# Changes at the interface of a nanobody with a cupin domain protein

The starting design was a nanobody (VHH) modelled against a cupin domain-containing protein from Myxococcia.

Starting design: QVQLVETGGGLVQAGGSLRLSCATSGFLFDVDEVGWYRQAPGKERELVASIINDHITMYADSVKGRFTISRDNAKNTISLEMNSLKPDDTAVYYCNIKKFGEGGEENWGQGTQVTVSS

Target: MADGGSDKPGESRGALGPIATKVLYEDERVRIWDQLIEPGETTGPHHHALPYALVTVEGAPLDVIPVEGFPMMHGSETLSVDLPDRTASVLEAGSYEDARNTGDRPYRAILVEFKQAAQADA

This is the structural model for those sequences.
Amino acid sequence: MADGGSDKPGESRGALGPIATKVLYEDERVRIWDQLIEPGETTGPHHHALPYALVTVEGAPLDVIPVEGFPMMHGSETLSVDLPDRTASVLEAGSYEDARNTGDRPYRAILVEFKQAAQADA
Amino acid sequence: QVQLVETGGGLVQAGGSLRLSCATSGFLFDVDEVGWYRQAPGKERELVASIINDHITMYADSVKGRFTISRDNAKNTISLEMNSLKPDDTAVYYCNIKKFGEGGEENWGQGTQVTVSS
Repeated sequence: MADGGSDKPGESRGALGPIATKVLYEDERVRIWDQLIEPGETTGPHHHALPYALVTVEGAPLDVIPVEGFPMMHGSETLSVDLPDRTASVLEAGSYEDARNTGDRPYRAILVEFKQAAQADA
Repeated sequence: QVQLVETGGGLVQAGGSLRLSCATSGFLFDVDEVGWYRQAPGKERELVASIINDHITMYADSVKGRFTISRDNAKNTISLEMNSLKPDDTAVYYCNIKKFGEGGEENWGQGTQVTVSS
């Protein structure tokens, strides 16, 4: 699909990167990531294709930023998220987002992607 | 299906406060994401605030510092305290639950109108 019109400056659907920094472990059930975001830095645009646990080791305030042209789970406005040390959550797949560390200290987390949807105990 | 009923909307002067409440008919689990969204005429519905378990909160930049979301899983309620209201906060406010797991079910209330006059 050529289309001279699809090469808009600054936009690319193929520019999505990994959800975090480095894969630490992977098998048929899970993929576990290390994530480090230095102050002022971003993850880069990415897509959460799998549900995942987010375990914040060293927290920071983050801006979660929409990726133009793609849905973010929570809408189209940048969100201010406070992620304290040693907290955890489980998040659904689907969001396209970028994330910026707006604090003064590194943000460190472990992400665990679930390759099979967890069966609800209901 | 979980049923959601919002209350607490109304007319208020700029600078005023309102507290919205959402009663749910089903159990809330810590892994469920609960939130408040709003929709002004002609605009898309947008997140106002969201919380996962009692630790992780998210706020739209436009309301940060003025609004506070909370949840009480034992009482099956979700609340939004709205302070320093501005005319731009005028919208229909909806509470929402995104159930984690199979199906990814989303549940929405019917909404409550908040109107902020200058």

The nanobody lay along a target strand, with binder T57, Y59 and D61 forming backbone hydrogen bonds to target D82, S80 and T78. Binder E33, L47 and M58 surrounded target H74, while F100 in CDR3 rested on target P51 and V90–E92. Numbering is sequential along each chain and follows no antibody scheme.

All structures and binding scores were predicted by computer, without laboratory measurement. Each mutant was made from the parent sequence, the best binder up to that point. Changes came in pairs, so their separate effects could only be inferred.

## 1. V31T/I56N

V31 in CDR1 touched target V90, and I56 in CDR2 touched target L83. Computed binding fell sharply. No reliable pose emerged, perhaps because polar side chains suited these hydrophobic partners poorly.

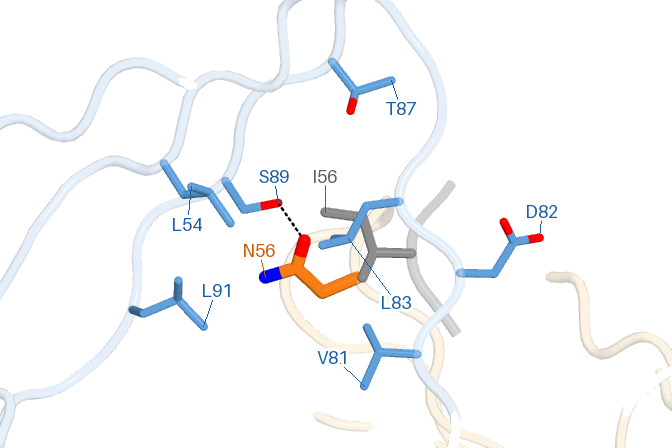
I56N near target L83 and L91, with the old side chain gray, the new one orange and target residues blue. Each close-up shows one of several predicted models, with close polar atoms joined by dashes; the discussion ignores those that don't recur across predictions.

## 2. T57G/F100W

T57 in CDR2 paired with the backbone of target D82, and F100 covered target P51 and V90–E92. The mutant ranked far lower and could not be placed with confidence. Glycine may have loosened the strand, or tryptophan may have been too bulky.

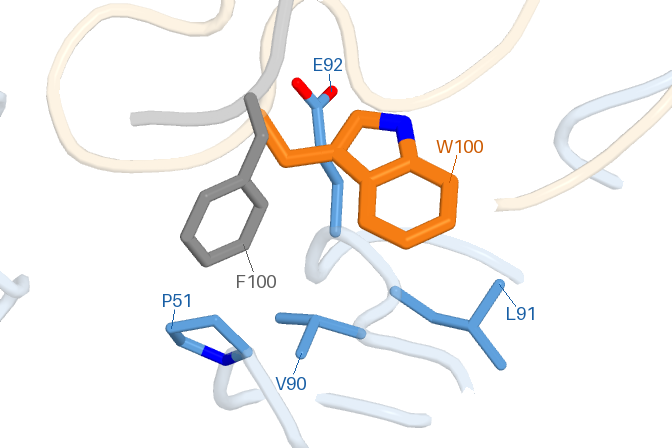
F100W, laid onto the parent's pose, near target P51 and V90–E92.

## 3. N53L/F100Y

N53 in CDR2 hydrogen-bonded to the backbone of target A88, while F100 lay against target V90–E92. A large loss was predicted, with the binding mode uncertain. Leucine's inability to form side-chain hydrogen bonds, or tyrosine's added hydroxyl, could have been responsible.

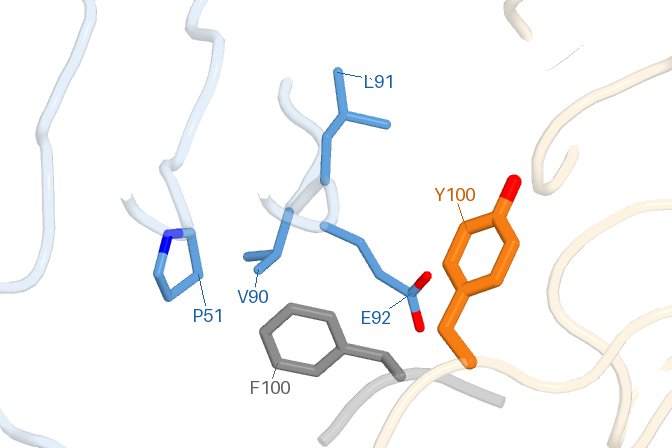
F100Y beside target P51 and V90–E92.

## 4. V31I/N53F

V31 contacted target V90, and N53 bonded to target A88. This pair was far inferior by the score. No dependable pose was found; the two larger side chains possibly crowded the target strand.

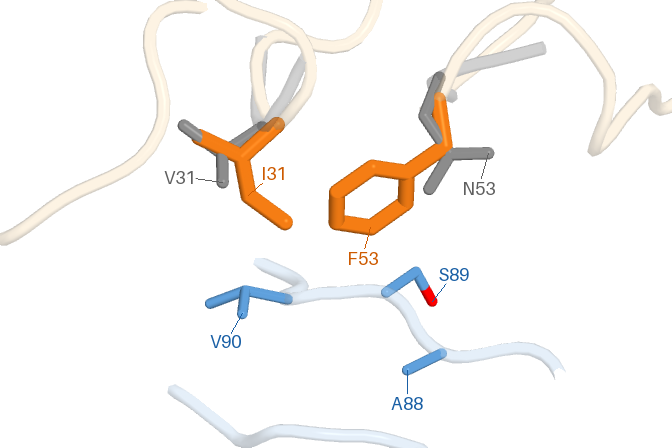
N53F and V31I, overlaid on the parent's pose, near target A88–V90.

## 5. M58F/E102R

M58 in CDR2 sat against target H74 and V81, whereas E102 in CDR3 had no stable contact. Computed binding went down. F58 also reached target M73 and L79, but binder S62 lost its hydrogen bonds to target E77, suggesting that the rigid ring shifted the fit.

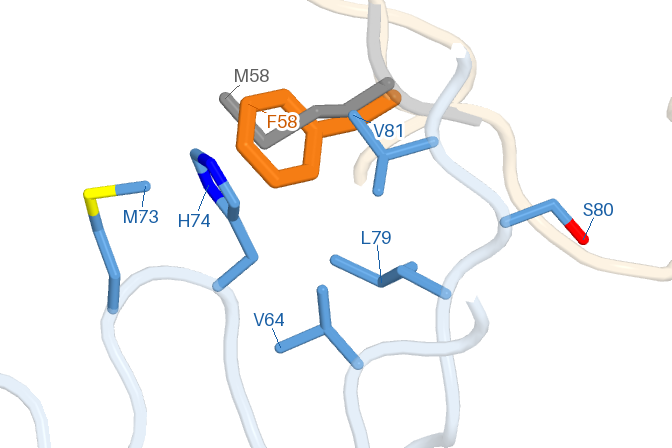
M58F among target M73, H74, L79 and V81.

## 6. V34L/T57I

V34 in CDR1 made no consistent target contact, and T57 shared a backbone hydrogen bond with target D82. The modelled interface improved greatly, and this mutant became the parent sequence.

I57 lost that bond and only grazed target S80–D82. Elsewhere, binder E46 met target G75, N53 exchanged its bond to target A88 for bonds to S89 and V90, and F100 left target P51. The benefit was probably indirect, perhaps through altered packing within the nanobody.

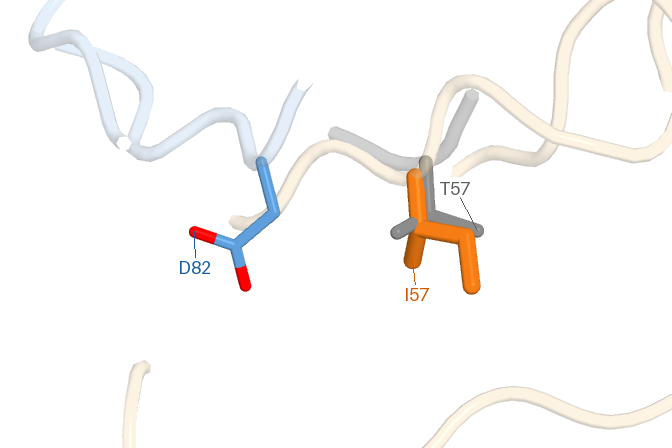
T57I beside target D82.

## 7. H55Y/K98Y

H55 in CDR2 touched target P84 and T87 and hydrogen-bonded to S89; K98 in CDR3 brushed target H74. The mutant ranked much lower. Y55 bonded to the backbone of target A88 instead, and binder E46 left target G75 and S76 and approached E77, where like charges may have repelled.

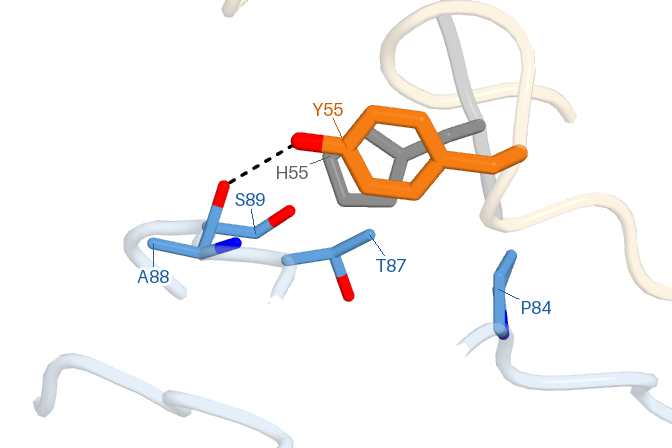
H55Y near target P84 and T87–S89.

## 8. H55I/M58Y

H55 bonded to target S89, and M58 nestled against target H74, L79 and V81. Computed binding dropped steeply. The pose was unresolved, although a stiff tyrosine may have fitted less easily than flexible methionine.

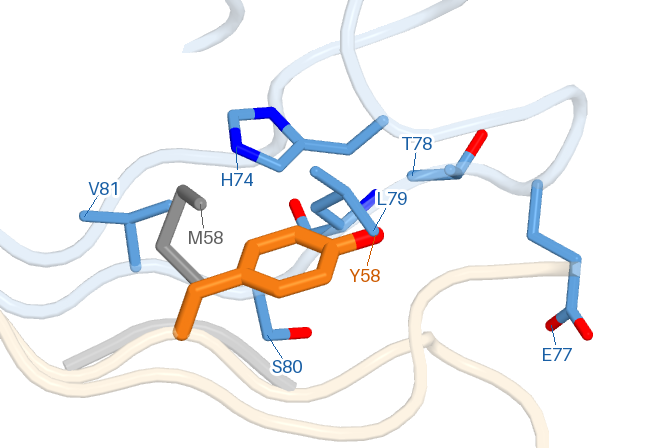
M58Y, laid onto the parent's pose, near target H74, L79 and V81.

## 9. E33H/H55T

E33 in CDR1 hydrogen-bonded to target H74, and H55 to target S89. The ranking was essentially unchanged, and the parent sequence was kept. Both new residues made only glancing contacts. A new hydrogen bond from binder Y37 to target H74 and a salt bridge from binder K98 to target E92 may have compensated.

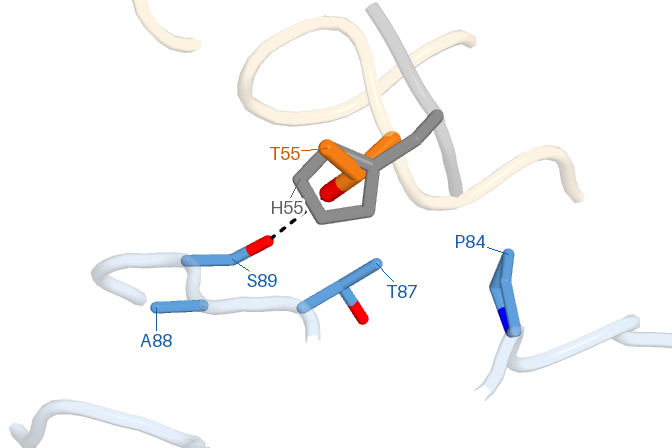
H55T near target P84 and T87–S89.

## 10. I52T/Y59D

In CDR2, I52 leaned on target L91 and Y59 paired with the backbone of target S80. The predicted loss was large, and no trustworthy pose remained. Threonine offered less hydrophobic surface, and aspartate, a poor strand former, may have disturbed the pairing.

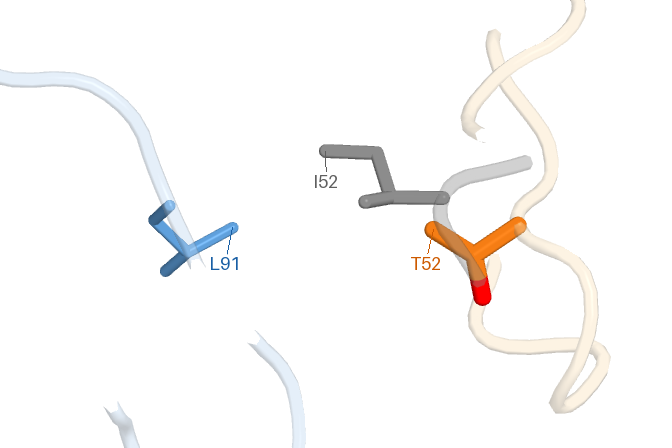
I52T, overlaid on the parent's pose, beside target L91.

## 11. N53H/K99R

N53 hydrogen-bonded to target S89 and the backbone of V90, while K99 in CDR3 had no lasting contact. Computed binding went up, and both changes were carried forward. H53 kept the S89 bond and lay against V90 instead of bonding to it. Because R99 also lacked a stable contact, the polar histidine ring was the likelier contributor.

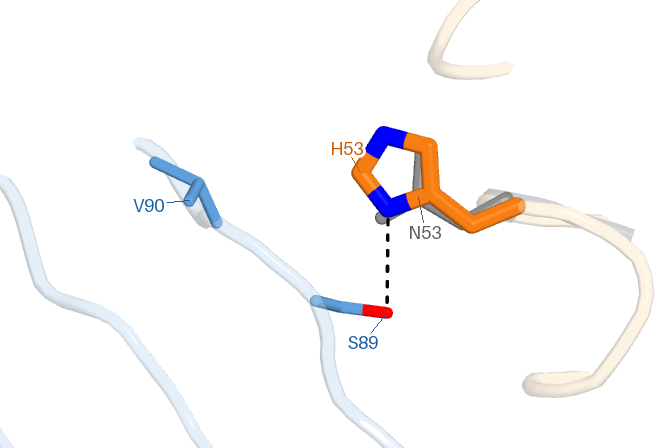
N53H beside target S89 and V90.

## 12. H55L/F100R

H55 now bonded to target A88 and S89, and F100 covered target V90–E92. The mutant proved far inferior by the score, with no clear placement. Leucine could not supply side-chain hydrogen bonds, and charged arginine probably matched target V90 and L91 poorly.

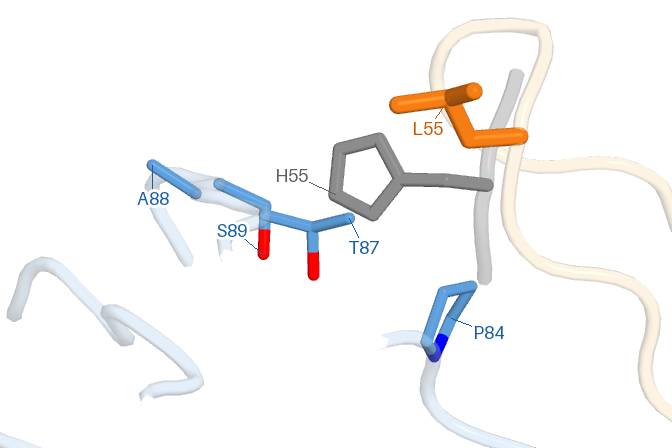
H55L near target P84 and T87–S89.

## 13. M58N/Y59T

M58 touched target H74 and V81, next to the backbone bond between Y59 and target S80. Computed binding declined heavily, leaving the pose in doubt. Shortening two adjacent side chains may have removed packing that supported the paired strands.

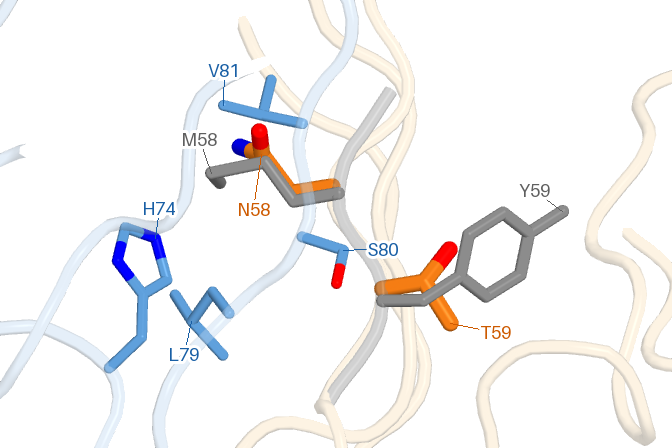
M58N and Y59T, laid onto the parent's pose, near target H74 and L79–V81.

## 14. H55Y/I57L

H55 engaged target T87–S89, while I57 skimmed target S80–D82. The modelled interface deteriorated. L57 regained the backbone bond to target D82, but Y55 again lacked the bond to S89. That loss may have mattered, although mutant 9 had tolerated it alongside new contacts.

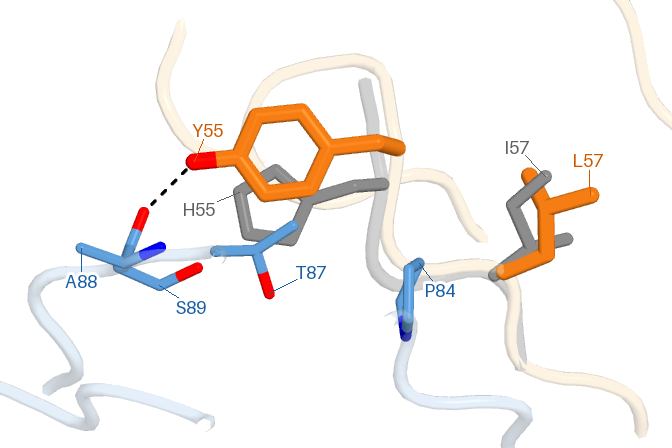
H55Y and I57L with target P84 and T87–S89.

## 15. I56G/Y59S

I56 bridged target L83 and L91, and Y59 paired with target S80. A large predicted loss followed. S59 preserved the backbone bond, but G56 scarcely reached the target, and binder I52 and H53 lost contacts with target L91, S89 and V90. Removing the isoleucine plausibly broke up a hydrophobic cluster.

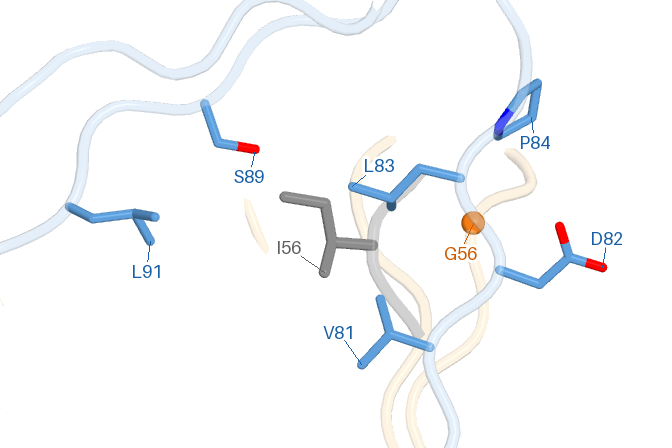
I56G near target L83, P84 and L91.

## 16. Y59F/F100I

Y59 bonded through its backbone to target S80, and F100 rested on target V90–E92. The mutant ranked far below the parent sequence. F59 retained its bond, whereas I100 made no stable contact and binder I52 left target L91. The missing ring at position 100 seemed the likelier cause.

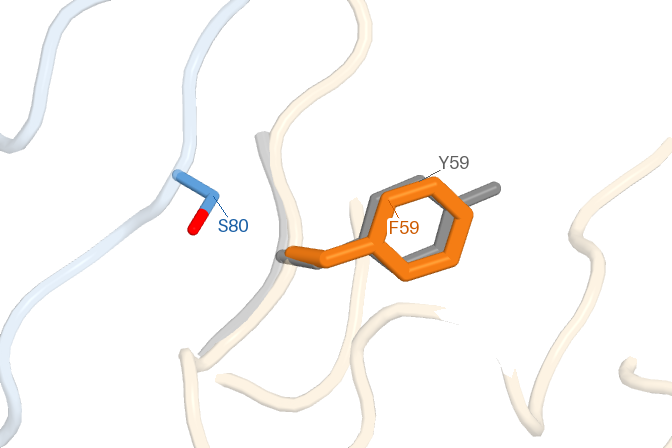
Y59F beside target S80.

## 17. L34V/H53G

L34 had no regular target contact, while H53 touched target S89 and V90. Computed binding went down markedly. Neither new residue engaged the target steadily. Losing the histidine contacts offered one explanation, but reverting position 34 may also have undone an indirect benefit.

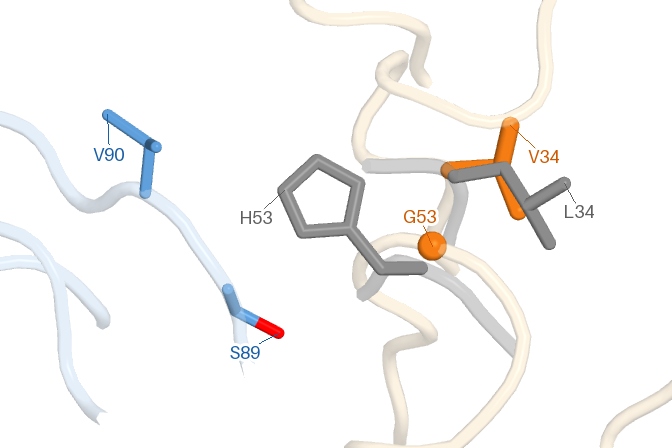
H53G and L34V with target S89 and V90.

## 18. I57K/F100H

I57 lightly touched target S80–D82, and F100 lay over target V90–E92. The modelled interface deteriorated severely. K57 formed the backbone bond to target D82, but H100 held no contact, and binder E46 and L47 lost hydrogen bonds to target S76 and H74. Histidine was perhaps too small and polar to replace phenylalanine.

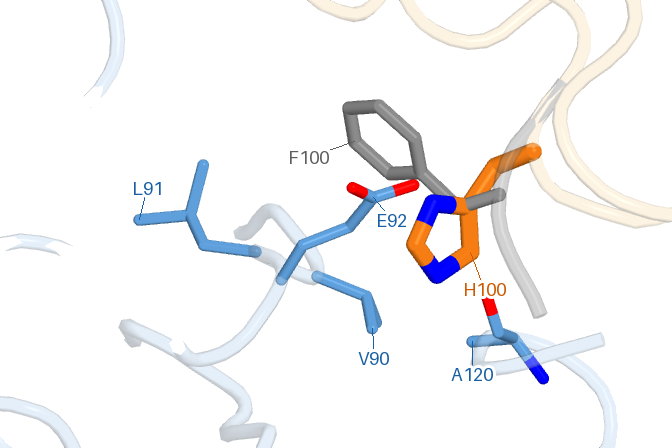
F100H near target V90–E92 and A120.

## The final design and the target's preferences

The best design was mutant 11, carrying V34L/N53H/T57I/K99R. It ranked far above the start, and its interface was predicted with confidence.

Final design: QVQLVETGGGLVQAGGSLRLSCATSGFLFDVDELGWYRQAPGKERELVASIIHDHIIMYADSVKGRFTISRDNAKNTISLEMNSLKPDDTAVYYCNIKRFGEGGEENWGQGTQVTVSS

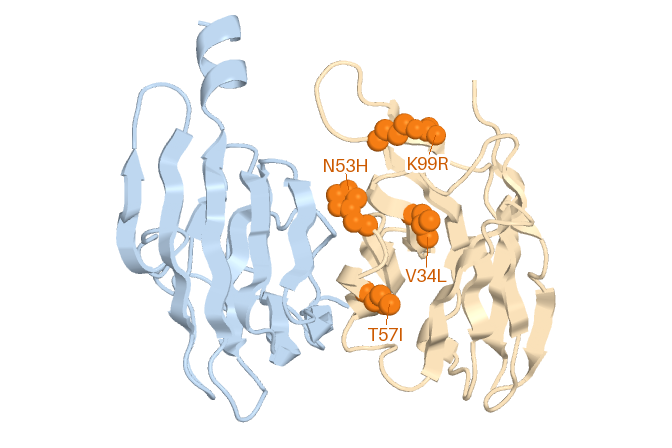
The final complex, with the target pale blue, the binder pale orange and side chains that differ from the start as orange spheres.

The predictions favored backbone pairing of binder L47, Y59 and D61 with target H74, S80 and T78, supported by hydrophobic side chains. These were I52 and I56 at the target's L83/L91 patch, flexible M58 against target H74 and V81, and F100 over target V90–E92. Every mutant that replaced one of these four ranked lower, though always with a second change.

Near target S89, the predictions favored compact hydrogen-bonding residues, with histidine at binder positions 53 and 55; T55 was tolerated together with H33. L34 and I57 were favored as a pair despite little direct contact, and no mutant that restored the backbone bond to target D82 ranked higher.

On this computed evidence, a binder should avoid nonpolar residues or glycine at 53, tyrosine or aliphatic residues at 55, small or polar residues at 52 and 56, aromatic rings or asparagine at 58, and replacement of Y59 or F100.